Q: The target is ferredoxin III from Pseudomonadota: MQTQTRDGRAWTPDYLLAIDARVCIGCGRCYKVCGRGVMTLMGVTDEDELVDPDEDDIERKVMALVDAGACIGCGACARVCPTNCQRHGAA

The starting binder is an antibody Fv: VH: EVQLVESGGGLVQPGGSLRLSCAASGFTLSYNVIHWVRQAPGKGLEWVAYINPYNGSTDYADSVKGRFTISADTSKNTAYLQMNSLRAEDTAVYYCARLHPLAQYSDTGAFGYWGQGTLVTVSS VL: DIQMTQSPSSLSASVGDRVTITCRASQDIDYYLAWYQQKPGKAPKLLIYSADYLKSGVPSRFSGSGSGTDFTLTISSLQPEDFATYYCQQYISLPLTFGQGTKVEIK

Folding the sequences together gives this model.
């Protein structure tokens, strides 16, 4: 899929498709640059359920892909991710 | 406790219709992609369709496209599979399934939660 | 479409045996691979996701390995409750596809 800048220049969206929960450190940088609610910080329980990151008894924190459809493919989240935990591609 | 309960299966003649329900409890359907997977008697697993209730995104296997429609009613926490123009090869146990939270790829993923299944038999 | 081929289709084993099941994808699926266990009359149960990550609550005798096109499920010491059919599934692209299954039977 190809789209355009405001003045009609073509560009190809590179959508966020996956976040590797084994590699993600839950730093939140991708969330801060995105602003569209595509991913959010979550806590992971010992039963692998995602909960509010402020809950007691979480094992760790990860960024979770919660609304892939809100992604416009701008790539900003990939540029700020410190661990290469993200997969981007065509819709 | 997360649960998915399918209902609506039964015996139907070729060309007929059925509507399957997938009642969810223990989680909010609005934020969880739901898939249907079927298994013909003595056979393997075949993906059928998905819906993302948050944004309305759907897709279907080619074998059912144009005949089946997936939908969700978030006020009832229930997903539906409307099956029209049924054929003998649609005979299967139909499962609804939810993605494992840590195994998601776009609107797909590994299925961490499954219902018990509902049998659809299409026979004259 | 990505085709998933399991080997063997069935095997017989004794309690305590090491069991290995392979799954081959027709194209590169990176690590987006899941393994399921299914007993007769029951829904599948997720064992492993992301090729080698054990789902919470699954016994540690189960392990997965591989990436790209070749994947393996290993049961290090087979237990009586492990006699079942096992399926692999790719989730990198639609349509989602499963291997044809491997039935593990009592010898």
């Amino acid at each position: 899929m190809q789209t355009q800048t405001r003045d009609g220049r073509a560009w190809t969206p590179d959508y966020l498709l996956a976040i590797d929960a084994r590699v993600c450190i839950g730093c939140g940088r991708c969330y801060k640059v995105c602003g569209r609610g595509v991913m959010t910080l979550m806590g992971v329980t010992d039963e692998d359920e995602l909960v509010d990151p402020d809950e007691d008894d979480i094992e760790r924190k990860v960024m979770a892909l919660v609304d892939a459809g809100a992604c416009i493919g701008c790539g900003a989240c990939a540029r700020v991710c410190p661990t290469n935990c993200q997969r981007h591609g065509a819709a | 406790e997360v649960q998915l309960v399918e209902s609506g299966g039964g015996l139907v003649q070729p060309g007929g219709s059925l509507r399957l329900s997938c009642a969810a409890s223990g989680f909010t359907l609005s934020y969880n992609v739901i898939h249907w997977v079927r298994q013909a008697p003595g056979k393997g697993l075949e993906w059928v369709a998905y819906i993302n209730p948050y944004n309305g995104s759907t897709d279907y296997a080619d074998s059912v496209k144009g005949r089946f429609t997936i939908s969700a009613d978030t006020s009832k926490n229930t997903a539906y599979l409307q099956m029209n123009s049924l054929r003998a090869e649609d005979t299967a146990v139909y499962y609804c399934a939810r993605l494992h939270p840590l195994a998601q790829y776009s609107d797909t993923g590994a299925f961490g939660y499954w219902g018990q299944g509902t049998l659809v038999t299409v026979s004259s | 479409d990505i085709q998933m081929t399991q080997s063997p289709s069935s095997l017989s084993a004794s309690v305590g045996d090491r069991v290995t099941i392979t799954c081959r994808a027709s194209q590169d699926i990176d690590y987006y691979l899941a393994w399921y266990q299914q007993k007769p009359g029951k829904a599948p149960k997720l064992l492993i996701y992301s090729a080698d990550y054990l789902k919470s609550g699954v016994p540690s005798r189960f392990s997965g390995s591989g990436s790209g096109t070749d994947f393996t499920l290993t049961i290090s010491s087979l237990q009586p409750e492990d006699f079942a059919t096992y399926y692999c599934q790719q989730y990198i692209s639609l349509p989602l596809t499963f291997g044809q299954g491997t039935k593990v039977e009592i010898k």

Where do they meet?

A: The structures and binding effects here are all computed, not measured. Numbering is sequential along each chain, with H: and L: marking the antibody's heavy and light chains and target residues left unprefixed.

CDR-H3 reaches from the strand residues L17 and A18 to an acidic stretch, D46 through E49, with H:L102 lying among A21, V44, D48 and L50. CDR-H2 meets D67, while the light chain covers D20, R22, R87 and part of the acidic stretch.

Q: What does L:D52K do in CDR-L2?

A: The predicted effect is positive, so this variant becomes the parent, the design that further mutations build on. The aspartate forms a salt bridge with R22, whereas the lysine finds no steady partner. Elsewhere, H:N55 comes against D67. The bridge appears dispensable, though the contacts do not clearly explain the gain.

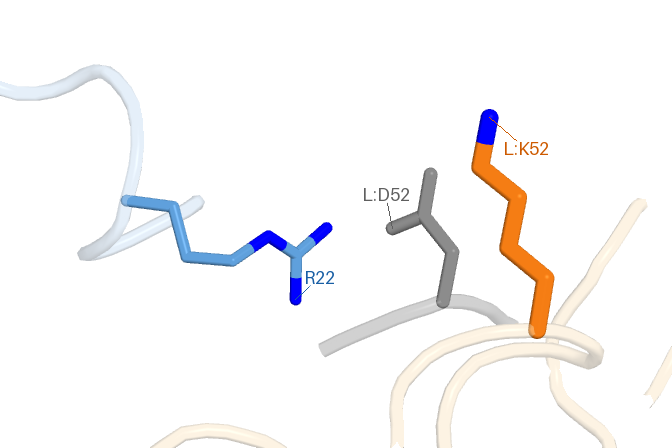
L:D52K near target R22, with the old side chain gray, the new one orange and target residues blue. The close-ups each come from a single predicted structure, whose polar contacts are dashed; the discussion ignores those that don't recur across predictions.

Q: And H:Y54R/H:R98K/H:L102R/L:Y49F?

A: It comes out far behind in the prediction, and the parent stays. In the parent, H:Y54 in CDR-H2 rests on D67, H:R98 and H:L102 in CDR-H3 engage E49 and D48 respectively, and framework L:Y49 grazes R22. The variant cannot be placed reliably on the target, so its contacts are unknown and no single mutation can be blamed.

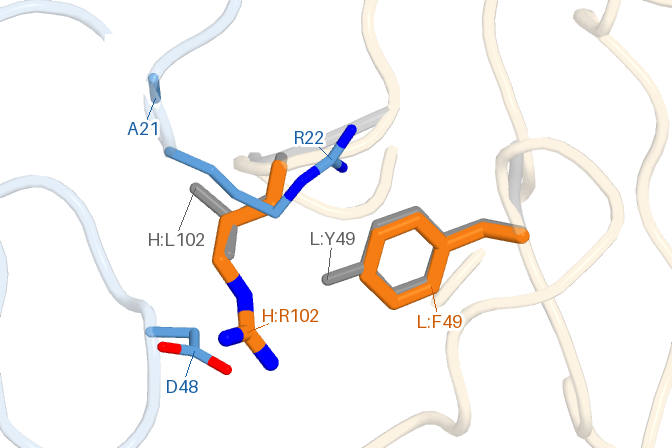
H:L102R/L:Y49F laid onto the parent's pose, with target A21, R22 and D48.

Q: What about H:Y54R/H:L102Y/L:D30T/L:S56R?

A: The predicted effect is negative, and the set is dropped. H:R54 shifts from D67 to V66, H:Y102 spreads over A21, R22, V44 and D48 and hydrogen-bonds to R60, and L:R56 in CDR-L2 pairs with D48 and E59. However, the salt bridges from L:D30 in CDR-L1 to R87 and from H:R98 to E49 disappear, which may outweigh those additions.

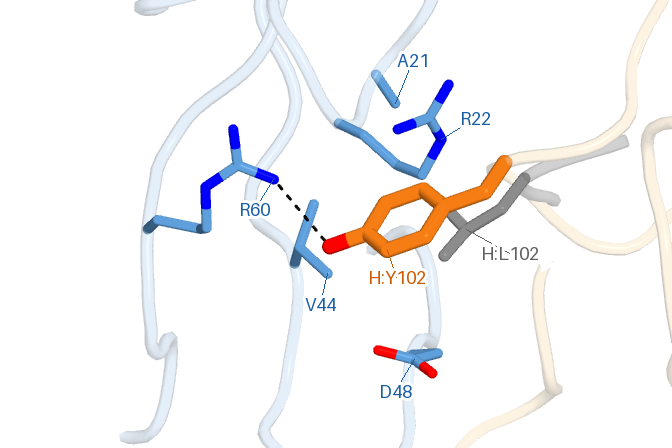
H:L102Y among target A21, R22, V44, D48 and R60.

Q: How does H:F111L fare in CDR-H3?

A: It comes out ahead in the prediction and is carried forward. Neither side chain makes steady contact with the target. A smaller hydrophobic residue might let the loop settle differently, but that is conjecture.

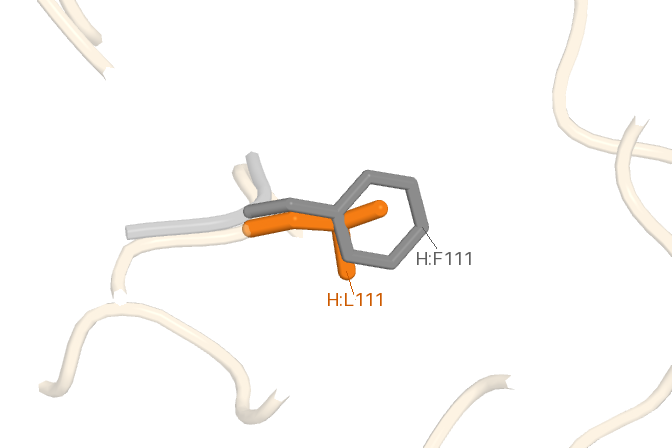
H:F111L, with no target residue near enough to draw.

Q: And H:Y105K, in the same loop?

A: The predicted effect is strongly negative, so tyrosine stays. The ring lies against L17, and the lysine reaches both L17 and A18, while R87 trades its contact with L:Y32 for one with L:Y31. These modest shifts do not account for so large a setback.

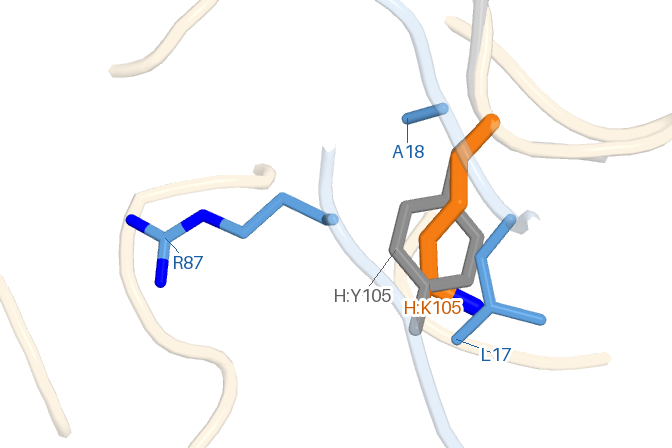
H:Y105K with target L17, A18 and R87.

Q: What happens with H:L102E?

A: This variant falls far behind in the prediction and is set aside. Leucine rests against D48. Glutamate forms salt bridges with R22 and R60 but puts a negative charge beside D48, and both H:R98 and H:Y113 lose their bonds to E49. Repulsion from the acidic stretch plausibly costs more than the new bridges return.

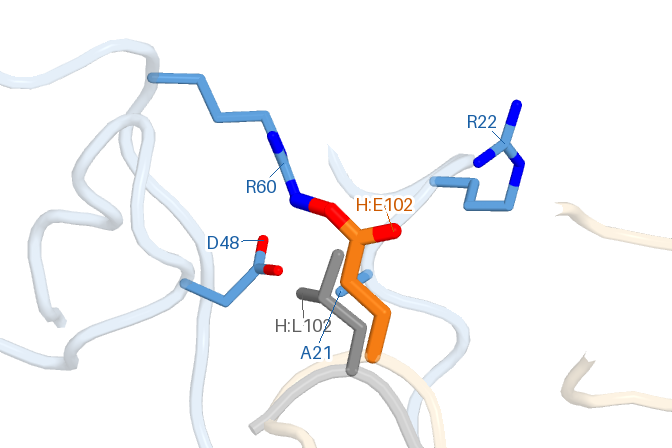
H:L102E with target A21, R22, D48 and R60.

Q: What does H:Y31S do in CDR-H1?

A: The predicted effect is about neutral, and the parent stands. The tyrosine only brushes V66, and serine has no lasting contact. Other contacts come and go, including a new hydrogen bond from L:Y49 to R22, but the ring seems to contribute little.

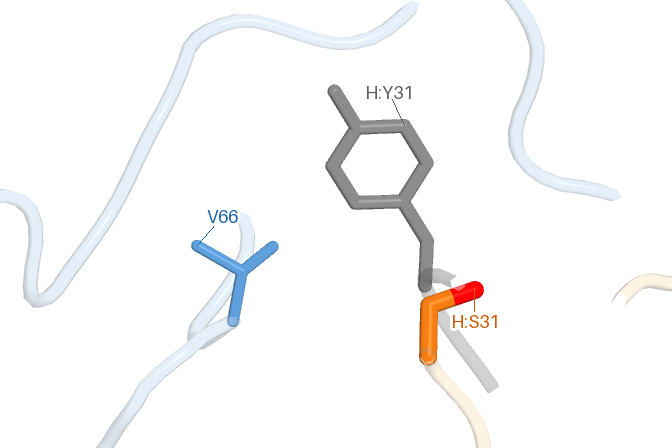
H:Y31S near target V66.

Q: How about H:N55R/H:S106V/L:Y53E/L:S56H?

A: It comes out behind in the prediction and is not kept. In CDR-H2, H:R55 touches D67 and G69 but lacks the asparagine's hydrogen bond to D67. In CDR-H3, H:V106 keeps the backbone hydrogen bond to L17 and adds packing there. In CDR-L2, L:E53 replaces an aromatic ring against R22 with a salt bridge, and L:H56 stays by E47 while bonding to the D46 backbone. The lost hydrogen bond or ring could matter, but neither is isolated.

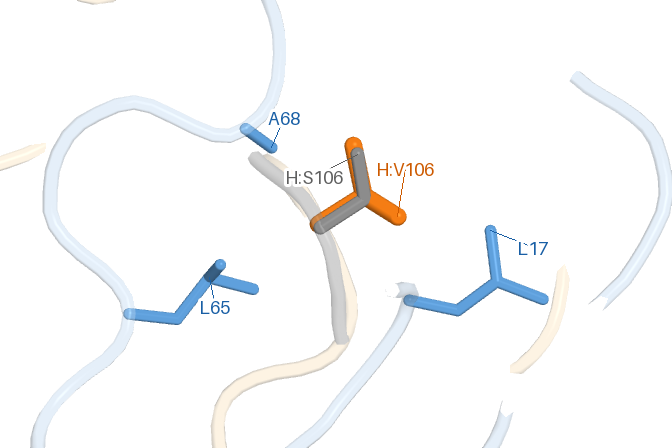
H:S106V with target L17, L65 and A68.

Q: And H:Y105F/H:S106V?

A: The pair comes out ahead in the prediction and joins the parent. Phenylalanine keeps tyrosine's contact with L17, and valine again adds packing to serine's backbone bond. A more hydrophobic surface probably suits the target's leucine, though the credit cannot be divided. The result also suggests that valine was not the problem in the preceding variant.

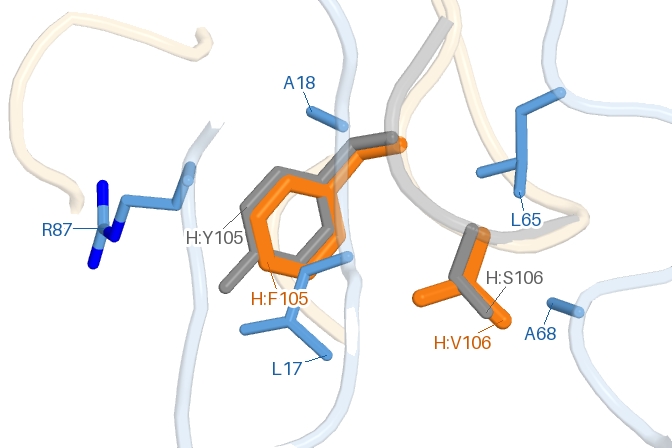
H:Y105F/H:S106V with target L17, A18, L65, A68 and R87.

Q: What comes of H:S57N in CDR-H2?

A: It is roughly level in the prediction and is not adopted here. Serine has no stable target contact and asparagine merely skims G69, as expected at the rim of an interface.

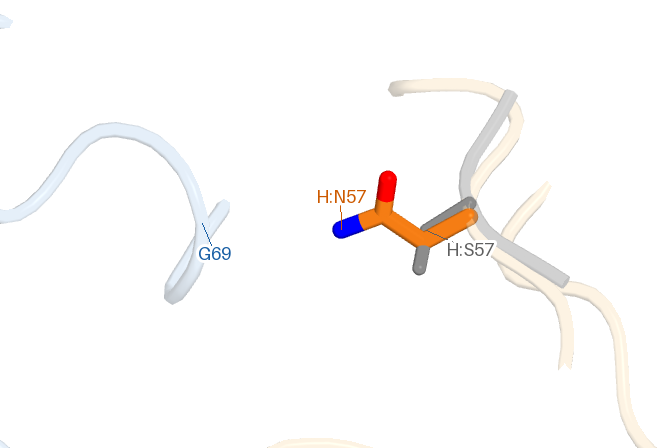
H:S57N near target G69.

Q: How does H:V106P/H:Y113T do in CDR-H3?

A: Its predicted effect is strongly negative, leaving the parent unchanged. Proline touches L17 and A68, but it has no amide hydrogen to donate, and the backbone bond to L17 is gone. The short threonine hardly reaches E49, to which tyrosine hydrogen-bonds. Either loss, or both, could be responsible.

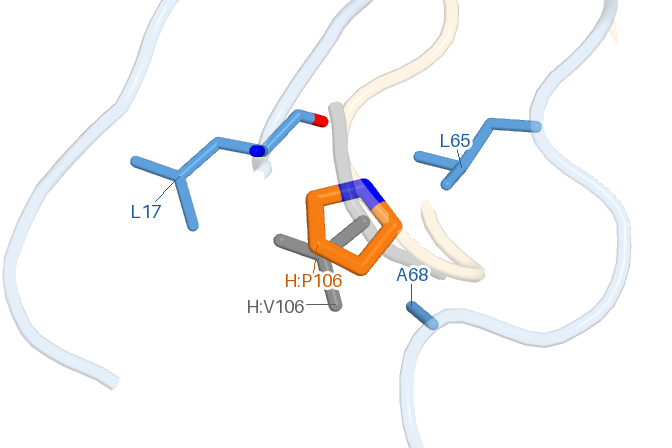
H:V106P with target L17, L65 and A68.

Q: What about H:Y54K/H:S57N/H:F105R/L:Y32F?

A: The predicted effect is positive, making this the parent. H:K54 exchanges ring contacts with V66 and D67 for a hydrogen bond to the V66 backbone, while H:N57 has no steady partner. H:R105 extends the L17 contact to A18. In CDR-L1, L:F32 gives up a hydrogen bond to R87 but lies against both R87 and A18.

Elsewhere, H:N55 lets go of D67 and H:Q104 of L65, while H:H100, H:L102 and H:V106 gain contacts with D48, L50 and A68 respectively. Closer seating of CDR-H3 may explain the gain. Since arginine is tolerated at H:105 here, charge alone is unlikely to explain the earlier lysine result.

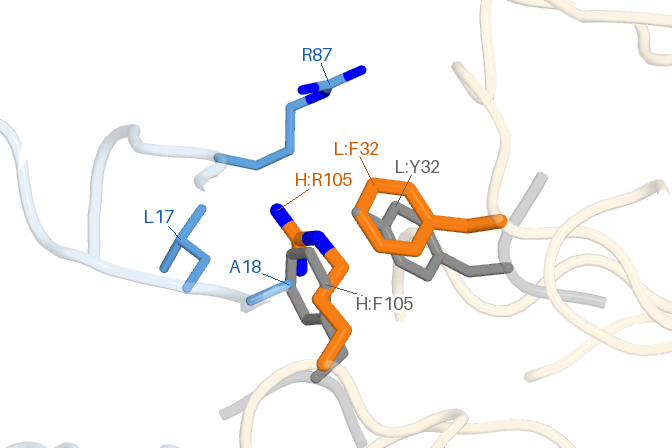
H:F105R/L:Y32F with target L17, A18 and R87.

Q: And H:Q104V/L:F32P?

A: The prediction puts it far behind, and it is dropped. At H:104 in CDR-H3, glutamine and valine both only graze A18. Proline loses the ring's contacts with A18 and R87, while L:Y53 leaves D20 and H:L102 leaves L50. Removing the ring or distorting CDR-L1 seems the likelier cause, although the mutations are not separated.

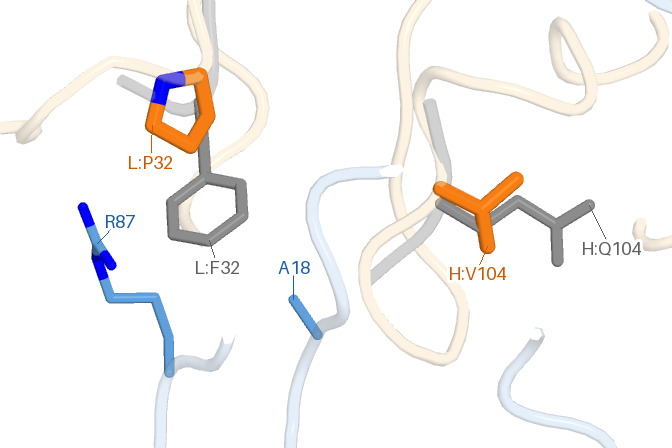
H:Q104V/L:F32P with target A18 and R87.

Q: What does H:Q104F do?

A: The predicted effect is negative, so glutamine remains. Phenylalanine replaces a faint touch on A18 with packing against L65. That contact does not explain the decline; the ring may fit the loop poorly.

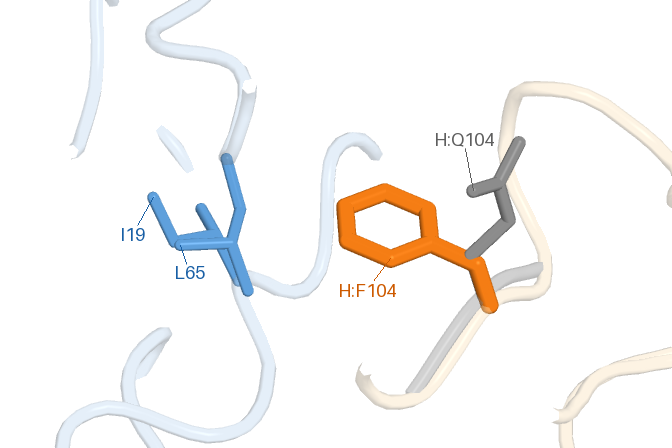
H:Q104F with target I19 and L65.

Q: How about H:H100R/H:Y113K/L:D30Y/L:S56R?

A: It comes out far behind in the prediction and is not kept. In the parent, H:H100 rests on D48, H:Y113 bonds to E49, L:D30 pairs with R87, and L:S56 bonds to the D46 backbone. The variant has no trustworthy placement, so new contacts cannot be read. Adding positive charge around the acidic stretch apparently does not make up for disturbing these residues.

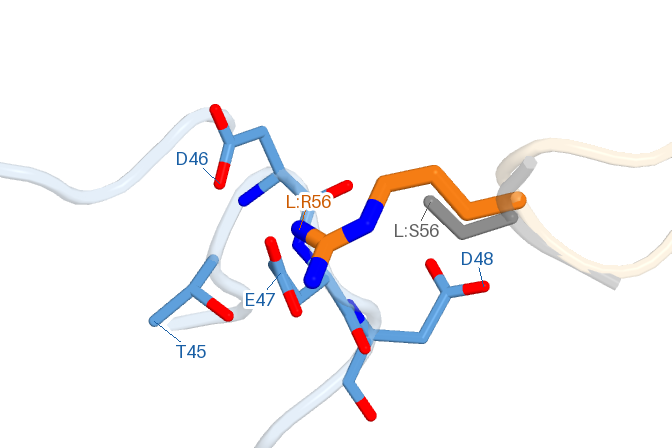
L:S56R laid onto the parent's pose, with target T45, D46, E47 and D48.

Q: Which design is best overall?

A: The one carrying H:Y54K/H:S57N/H:Y105R/H:S106V/H:F111L/L:Y32F/L:D52K comes out far ahead of the start in the prediction, with a confidently modelled interface.

Its sequence is: VH: EVQLVESGGGLVQPGGSLRLSCAASGFTLSYNVIHWVRQAPGKGLEWVAYINPKNGNTDYADSVKGRFTISADTSKNTAYLQMNSLRAEDTAVYYCARLHPLAQRVDTGALGYWGQGTLVTVSS VL: DIQMTQSPSSLSASVGDRVTITCRASQDIDYFLAWYQQKPGKAPKLLIYSAKYLKSGVPSRFSGSGSGTDFTLTISSLQPEDFATYYCQQYISLPLTFGQGTKVEIK

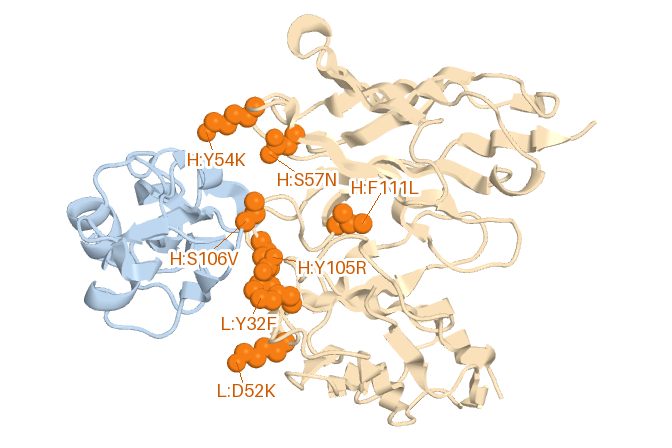
The final complex, with the target pale blue, the binder pale orange and side chains that differ from the start as orange spheres.

Q: What does this target want from a binder?

A: The predictions favor a CDR-H3 that holds both L17 and the acidic stretch. At L17, that means a residue at H:106 that keeps the backbone hydrogen bond, such as valine, beside an aromatic ring at H:105 or, in the final combination, arginine. At the acidic stretch, they favor hydrophobic H:L102, H:H100 against D48, and H:R98 and H:Y113 bonded to E49. The best light chain meets R87 with acidic L:D30 and an aromatic ring at L:32, and keeps L:Y53 by R22 and small L:S56 by D46.

They disfavor glutamate at H:102, phenylalanine at H:104 and lysine at H:105. Prolines at H:106 and L:32 are suspect too, though seen only in combinations. New salt bridges are a poor guide to predicted binding here, especially when the bonds to E49 are lost in exchange.